The surface covered by this nanobody lay on a DUF29 family protein from Cyanophyceae. It was formed mainly by two helical stretches, where leucines and an isoleucine sat among glutamates, and by the loop at the C-terminal end of the chain. All structures were computed, and every verdict on binding came from a predicted interface score, not a measurement.

Target sequence: MSWVSILLNYGNTRILLLHLIKQQAENRTTRSWEVSIRNSVREIQRENKRRQAGGYYLAPEELLEILAEAYLNAIDEASLEVEEGRYEAQELEKLVNQEKIINRALTLILPGESS

Starting nanobody: QVQLQESGGGLVQAGGSLRLSCAASERLDEFFFWGWFRQAPGREREFLAQIGTEGGNRYYAESVKDRTTISRDNAKNTVYLEMNNLNADDTGIYFCAAFRLSGSGSGKVYRYWGQGTQVTVSS

Structure prediction before any mutation:
């Protein structure tokens, strides 16, 4: 079974990144956004978690690549929602930091041990 | 471009400790993550640990997390791997890796690998 089939749920990955983009772009959060983040993280974790052997199907760097690809769709969708569509995607990209957003998503999906 | 060089491999006694270093040819910016992997003969390359270059979490493979530590020294452009209580199953080639986010919405992750260093666990 390919790892792509395990995490082909781009819907949850896209929803997670969408809300992290909105949080950074608008420098705020809402209860609704926090619920969406928690729910999408939970679903991604369920799909990525091995039941019998423990651990995860994907190594963190494989998950990075999935997140980086899903970000392209998430930023387009976020441009329609941030401030009610005030920004085109290219403008929104300049207002947010993709690397920080993807790092935040990775930390949420694989919390690890803080330094 | 980025070149990685591992050191600290060799023969280790069972029950002993492994301490590896990996130096990068240049400073890795905040878009990089360090990784350690290993490959035993006849097996696929196995993730061991990952750490970002500026803060962030340390990630470990479940099979080794209770005896493994990843750390970094940014001033020396170096990442370290420490693993305790070695056994024969830990024999293999240990690879340092760096992964860079491409930035600006490209969606690519660039991977850089060291040459690897042999670790052999003896009784």
């Amino acid at each position: 079974m390919s790892w792509v089939s395990i995490l082909l749920n781009y819907g949850n990955t896209r929803i997670l990144l969408l809300h992290l983009i909105k949080q950074q772009a608008e420098n705020r959060t809402t209860r609704s956004w926090e619920v969406s983040i928690r729910n999408s993280v939970r679903e991604i974790q369920r799909e990525n978690k091995r039941r019998q052997a423990g651990g995860y199907y994907l190594a963190p760097e494989e998950l990075l690549e999935i997140l980086a690809e899903a970000y392209l769709n998430a930023i387009d969708e976020a441009s329609l929602e941030v401030e009610e569509g005030r920004y085109e995607a290219q403008e929104l990209e300049k207002l947010v930091n993709q690397e920080k957003i993807i790092n935040r998503a990775l930390t949420l999906i694989l919390p690890g041990e803080s330094s | 471009q980025v070149q990685l060089q591992e050191s600290g491999g060799g023969l280790v006694q069972a029950g002993g400790s492994l301490r590896l270093s990996c130096a990068a040819s240049e400073r890795l910016d905040e878009f990089f993550f360090w990784g350690w992997f290993r490959q035993a003969p006849g097996r696929e390359r196995e993730f061991l640990a990952q750490i970002g270059t500026e803060g962030g979490n340390r990630y470990y493979a479940e099979s080794v997390k209770d005896r493994t530590t990843i750390s970094r020294d940014n001033a020396k452009n170096t990442v370290y791997l420490e693993m305790n209580n070695l056994n024969a199953d830990d024999t293999g080639i240990y690879f340092c890796a760096a992964f860079r986010l491409s930035g600006s919405g490209s969606g690519k992750v660039y991977r850089y690998w060291g040459q690897g260093t042999q670790v052999t666990v003896s009784s």

Residues were numbered sequentially along each chain, not by an antibody scheme. At the start, the binder's CDR2 ran alongside the target's terminal loop, while CDR1, CDR3 and part of the framework met the helices. Every substitution was made in the binder, on the best design so far.

## Variant 1: E30S, N57R and R111K

In CDR1, E30 had no steady contact. N57 in CDR2 lay against target P111, G112 and E113 and hydrogen-bonded to the P111 backbone, while R111 in CDR3 formed a salt bridge with target E65. With the three substitutions, predicted affinity was higher, and all were kept.

S30 grazed target E99, R57 rested on T107, G112 and E113, and K111 paired with both E61 and E65. Removing a negative charge and adding a positive one may have suited this acidic surface, though no single substitution could be credited.

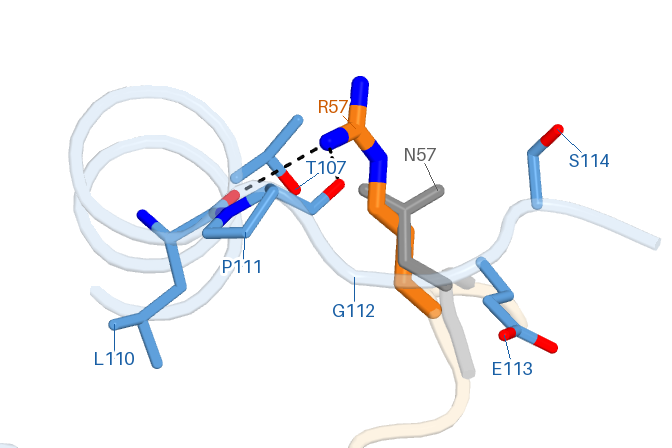
N57R beside target T107 and L110 to S114, with the old side chain gray, the new one orange and target residues blue. These views use one predicted model apiece and draw its polar contacts as dashes; some don't hold up in repeat predictions, and the text doesn't count them.

## Variant 2: Y59F, G105A and S106V

The CDR2 residue Y59 lay against target P60, L110 and G112. In CDR3, G105 brushed target L72 and E93, and S106 brushed L72. The variant scored far below the best design so far and was dropped.

F59 kept the tyrosine's neighbours, A105 had no steady partner, and V106 met target Y71 and L72. These contacts did not explain the loss. The missing tyrosine hydroxyl was one possible cause, but it was not tested alone.

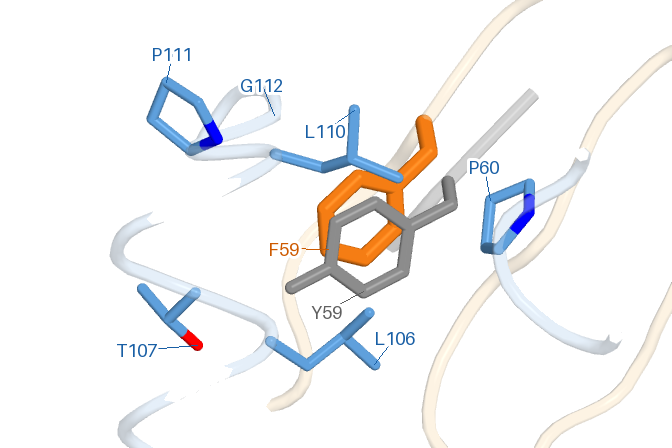
Y59F among target P60, L106, T107, L110 and G112.

## Variant 3: G52L

G52 in CDR2 made no steady contact with the target. Computed binding went up sharply with leucine there, and the substitution was carried forward.

L52 leaned on target N103. Nearby, binder F33 reached target P60 and binder Q50 gained a hydrogen bond to E61, although binder R57 left E113. Replacing a flexible glycine may have steadied CDR2 and seated its neighbours better, so the benefit need not have come from the leucine's own contact.

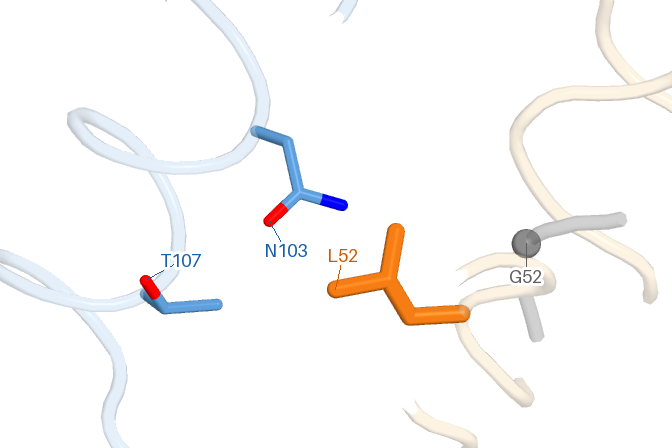
G52L near target N103 and T107.

## Variant 4: Q50R

Q50 in CDR2 sat against target P60 and E61, hydrogen-bonding to both the side chain and the backbone of E61. Arginine was expected to hurt greatly, and glutamine stayed.

The variant could not be placed reliably on the target. Although a positive charge might seem a natural partner for E61, arginine was probably too long for a site where the neutral amide already fitted closely.

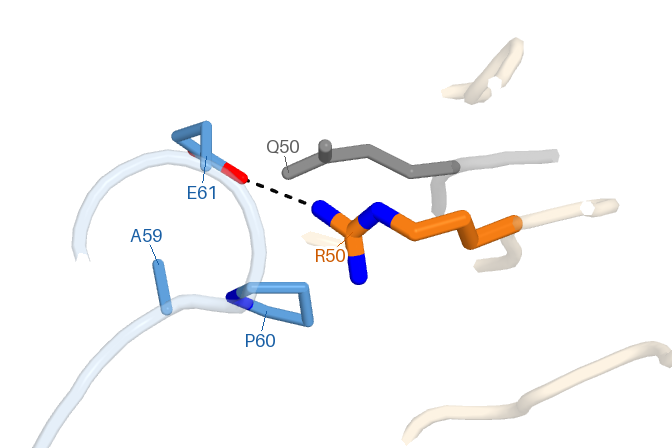
Q50R beside target A59, P60 and E61.

## Variant 5: L101H

In CDR3, L101 nestled among target L64, I102 and E99. The histidine variant was far inferior by the score and was set aside.

Its position on the target was too uncertain for new contacts to be read. Leucine and isoleucine offer greasy surfaces, and a polar ring was presumably a poor match for them.

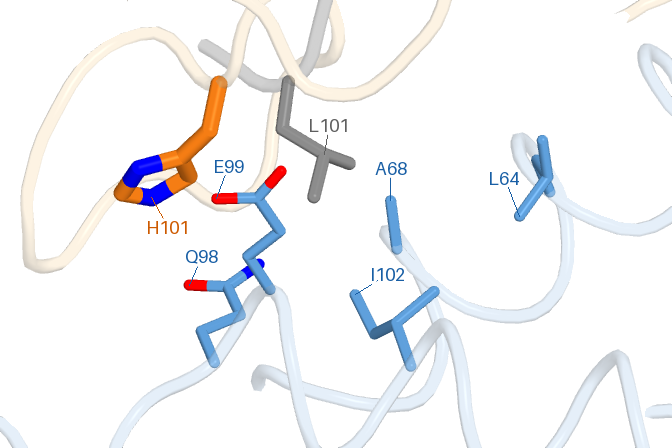
L101H with target L64, A68, Q98, E99 and I102.

## Variant 6: G105Y

G105 in CDR3 only skimmed target L72. Tyrosine left predicted affinity about the same and was not adopted.

Y105 lay against target E93 and hydrogen-bonded to it. Elsewhere, binder E62 met target G54, while binder G56 lost a backbone hydrogen bond to target S115. These changes may have cancelled, and a hydrogen bond at an exposed edge often adds little because water can serve the same groups.

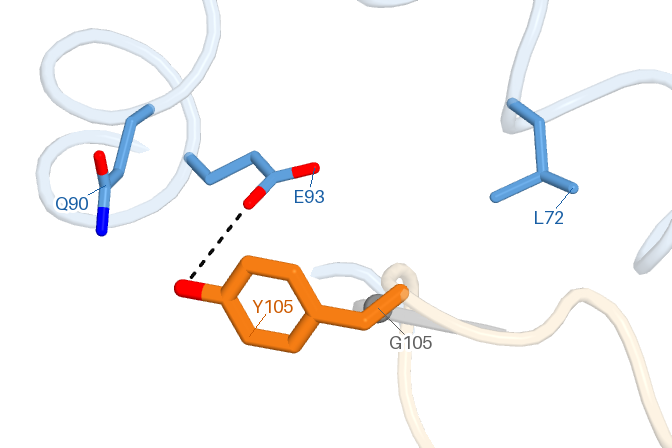
G105Y near target L72, Q90 and E93.

## Variant 7: L101N

This substitution put asparagine in place of the CDR3 leucine that touched target L64, E99 and I102. Computed binding went down steeply, so L101 remained.

As with histidine, no dependable pose emerged. Asparagine is close to leucine in shape but polar, which suggested that this site needed hydrophobic character and not just a side chain of the right size.

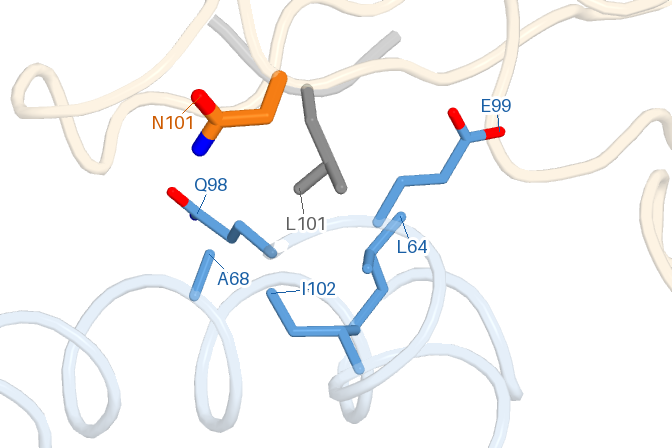
L101N with target L64, A68, Q98, E99 and I102.

## Variant 8: E54R

The binder's E54, in CDR2, formed a salt bridge with target K100. With the charge reversed, the variant scored far below the best design so far and was discarded.

R54 made only glancing contact with target E99, K100 and N103. Binder F32 and R57 each gained a contact, but binder Q50 no longer leaned on E61, nor L52 on N103. The likely cause was that an attraction to K100 had become a repulsion. On a surface rich in glutamates, the nearest charge still seemed to matter most.

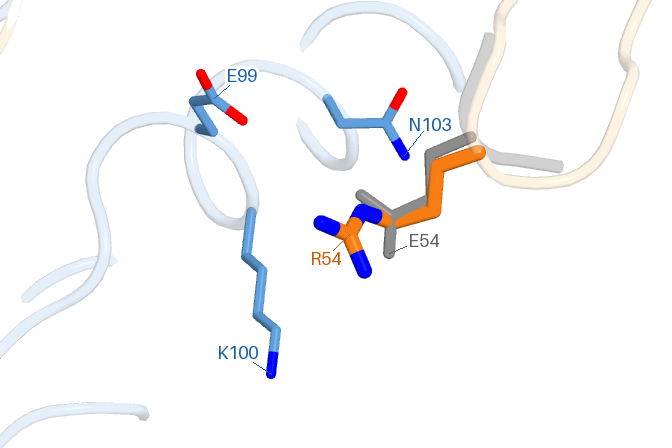
E54R facing target E99, K100 and N103.

## Variant 9: F33L

F33 in CDR1 touched target P60, E61, L64 and L106. The leucine variant was superior by the score and became the best design so far.

L33 retained only P60 and E61, but its neighbours shifted. Binder F32 met target E99, binder L52 moved from N103 to L106, and binder E62 reached target G54. A smaller hydrophobic side chain may have let the surrounding residues settle more comfortably, even as it touched less of the target itself.

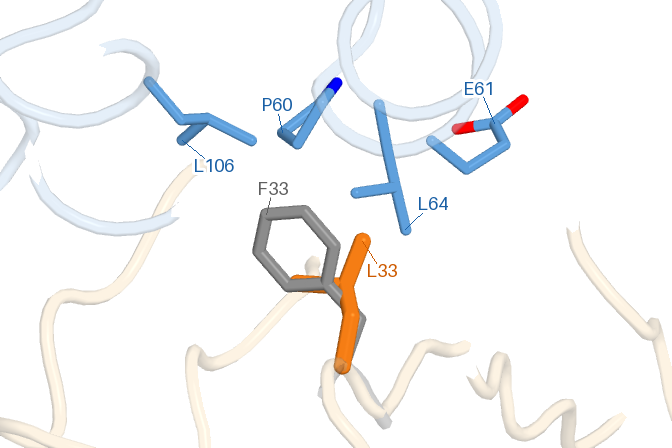
F33L among target P60, E61, L64 and L106.

## Variant 10: G56Y, R57L and F99Y

In CDR2, G56 grazed target E113, while R57 rested on T107 and hydrogen-bonded to the P111 backbone. F99 in CDR3 lay against target E61. Together the substitutions gave much lower predicted affinity, and none was kept.

Y56 found no steady partner, L57 touched T107 and G112 without the hydrogen bond, and Y99 stayed on E61. Binder Y59 lost its contact with target L106 and its hydrogen bond to the L110 backbone, and binder F47 left A59. A loosened hold on the terminal loop was a plausible cause, but the blame could not be apportioned.

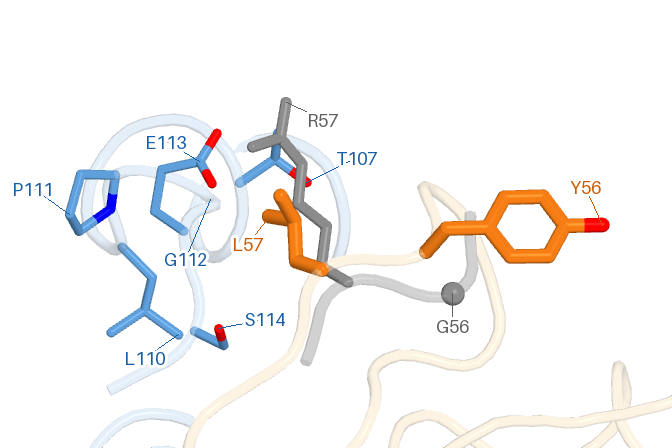
R57L and G56Y beside target T107 and L110 to S114.

## Variant 11: G55N

The binder's G55, in CDR2, had no steady target contact. Asparagine was expected neither to help nor to hurt, and glycine was retained.

N55 hydrogen-bonded to target N103 and T107, and binder E54 also bonded to N103. The new bonds may only have repaid the cost of stripping water from these polar groups.

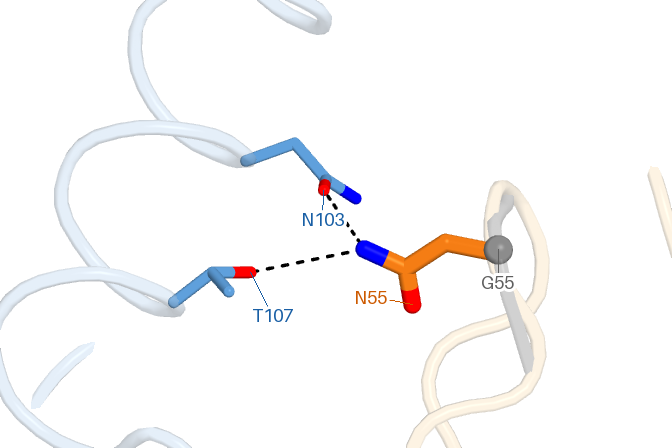
G55N next to target N103 and T107.

## Variant 12: G107W

The binder's G107, in CDR3, lightly touched target A68, E69 and L72. With tryptophan, computed binding stayed about level, and the design was left as it was.

W107 lay against E69 and L72. Such a large ring being accepted without benefit suggested an open margin of the interface with room to spare.

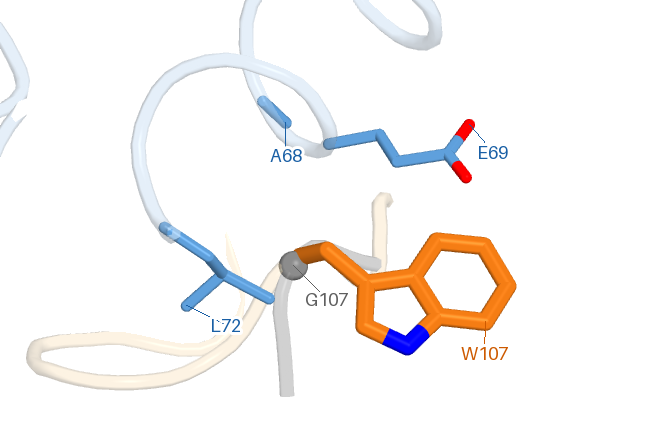
G107W against target A68, E69 and L72.

## Variant 13: T53I

T53 in CDR2 made no steady contact with the target. The isoleucine variant scored about the same and was not taken up.

I53 found no partner either, so the added hydrophobic surface presumably had nothing on the target to cover.

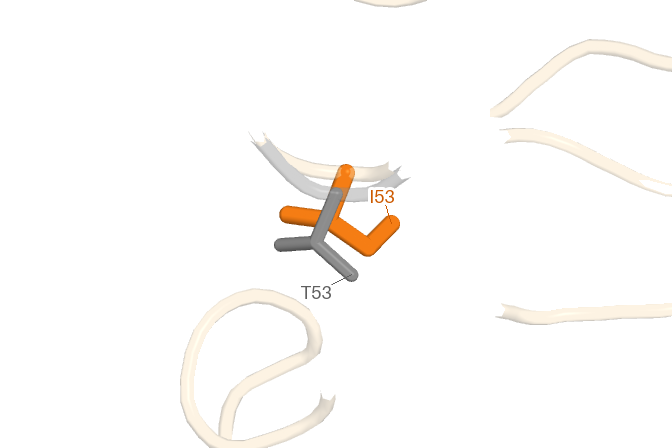
T53I, with no target residue close enough to be drawn.

## Variant 14: Y59D

Y59 in CDR2 now lay among target P60, L106, L110 and G112 and hydrogen-bonded to the L110 backbone. Aspartate made predicted affinity far lower, so tyrosine stayed.

D59 scarcely reached L110. Binder L33 slid from target P60 and E61 to L64, and binder Q50 lost its bond to the E61 backbone. A short, charged side chain probably could not fill the largely nonpolar space between the helices and the terminal loop.

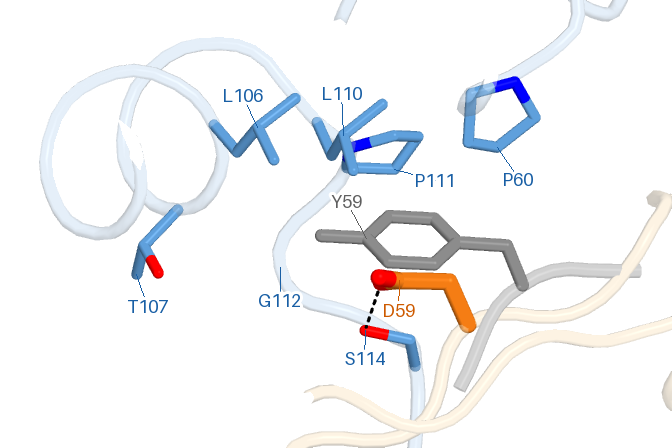
Y59D among target P60, L106, T107, L110 and G112.

## Variant 15: G107V

Valine replaced the CDR3 glycine that skimmed target A68, E69 and L72. The variant was comparable by the score and was not carried forward.

V107 touched target A68, Y71, L72 and Q98. As with tryptophan, wider contact brought no evident return, perhaps because losing the glycine's flexibility offset it.

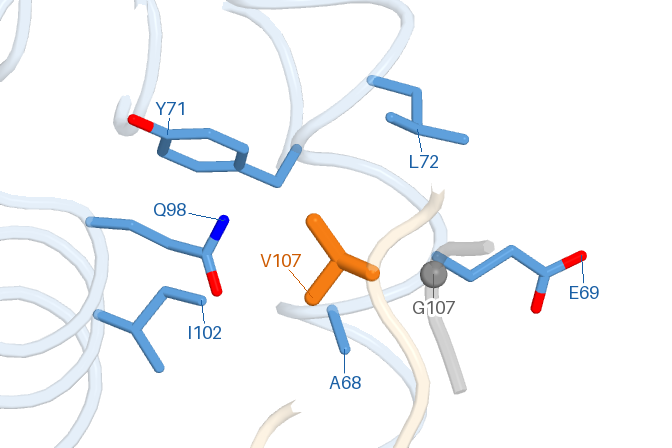
G107V near target A68, Y71, L72 and Q98.

## Variant 16: S102Q

S102 in CDR3 had no steady partner on the target. Computed binding hardly moved with glutamine, and serine was kept.

The longer side chain just brushed target Q98. It probably remained mostly in solvent, where one neutral polar residue served as well as another.

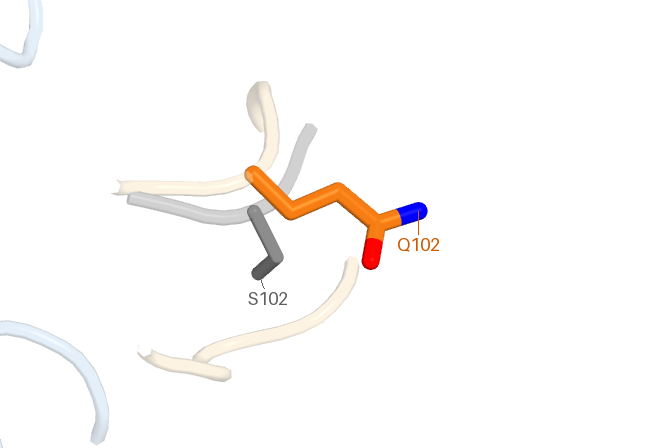
S102Q, with no target residue close enough to be drawn.

## Variant 17: L52A

L52 in CDR2 rested on target L106. The alanine variant scored about level with the best design so far, which kept its leucine.

A52 had no steady contact, but binder L33 reached target L64, binder E54 met N103, and binder R57 met P111. The leucine's own contact was apparently dispensable in this setting. The earlier gain from G52L may therefore have come mainly from replacing glycine, although F33L had since changed the surroundings.

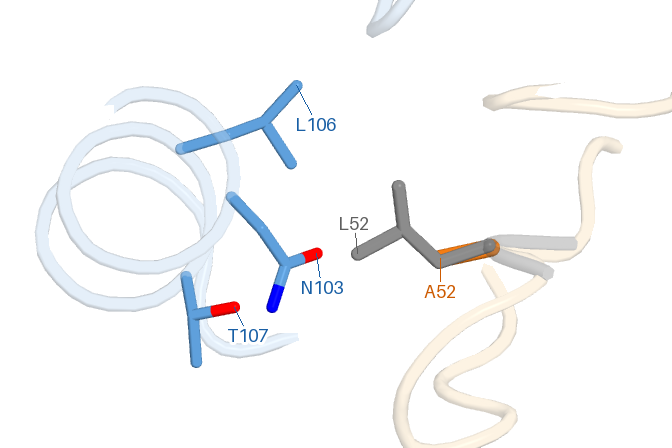
L52A near target N103, L106 and T107.

## Variant 18: Y59R

Arginine replaced the CDR2 tyrosine that touched target P60, L106, L110 and G112 and bonded to the L110 backbone. It was expected to hurt severely and was rejected.

R59 still reached L110 and G112, but lost P60, L106 and the hydrogen bond. Binder Q50 also lost its hydrogen bonds to target E61. Since both charges had fared badly here, the site probably needed tyrosine's broad, uncharged ring, and perhaps its hydroxyl too.

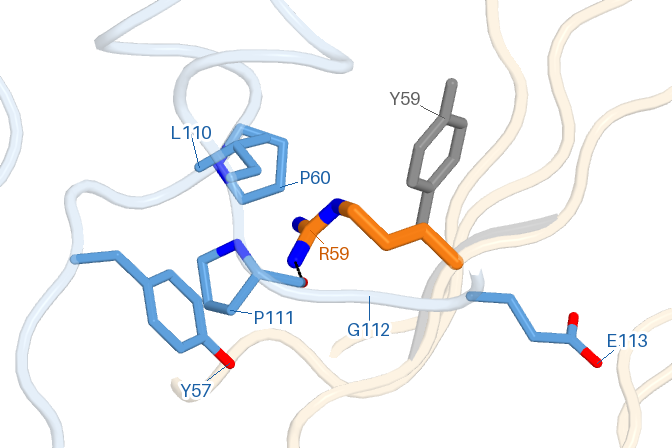
Y59R near target P60, L110 and G112, with the old binder laid onto the new pose.

## Variant 19: G107F

Phenylalanine took the place of binder G107, with its faint CDR3 contacts to target A68, E69 and L72. Predicted affinity was essentially unchanged, and glycine remained.

F107 lay against target Y71, L72 and Q98. Branched and aromatic side chains had now all found contacts here without benefit, which suggested that this margin contributed little.

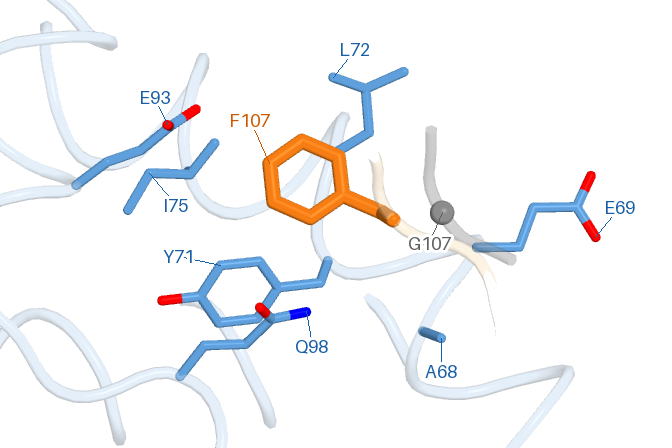
G107F near target Y71, L72 and Q98.

## What the target favored

The best design overall was variant 9, which carried E30S, F33L, G52L, N57R and R111K. It scored far above the starting nanobody, and its interface was predicted with confidence.

Final sequence: QVQLQESGGGLVQAGGSLRLSCAASERLDSFFLWGWFRQAPGREREFLAQILTEGGRRYYAESVKDRTTISRDNAKNTVYLEMNNLNADDTGIYFCAAFRLSGSGSGKVYKYWGQGTQVTVSS

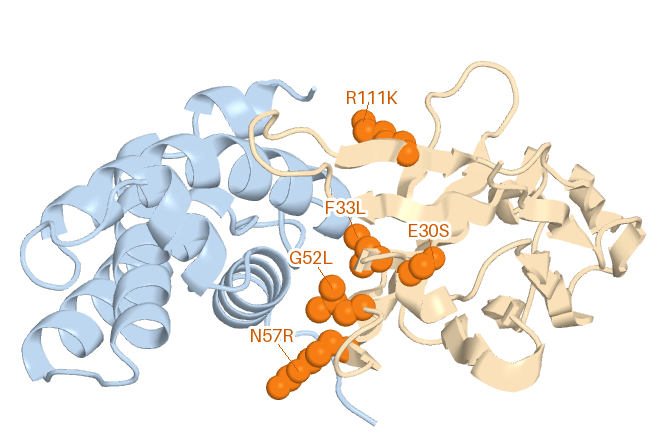
The whole final complex, with the target pale blue, the binder pale orange and the side chains that differ from the start as orange spheres.

The predictions favored a hydrophobic centre, with binder L101 against target L64 and I102, and binder Y59 between P60, L106 and L110. They preferred leucine to phenylalanine at binder position 33. At position 52 they preferred leucine to glycine, with alanine later doing about as well.

Around that centre, they favored polar residues matched to their immediate partners: the neutral binder Q50 at target E61, and the acidic binder E54 at target K100. Binder R57 at the terminal loop and K111 at target E65 belonged to the best design, though their separate worth was unknown.

The changes to avoid, by these predictions, were polar residues at binder position 101, a charge at 59, and arginine at 50 or 54. The substitutions tried singly at binder positions 53, 55, 102, 105 and 107 made little difference, even when they added contacts. Preserving the fit of the central residues counted for more in computed binding than extending the rim.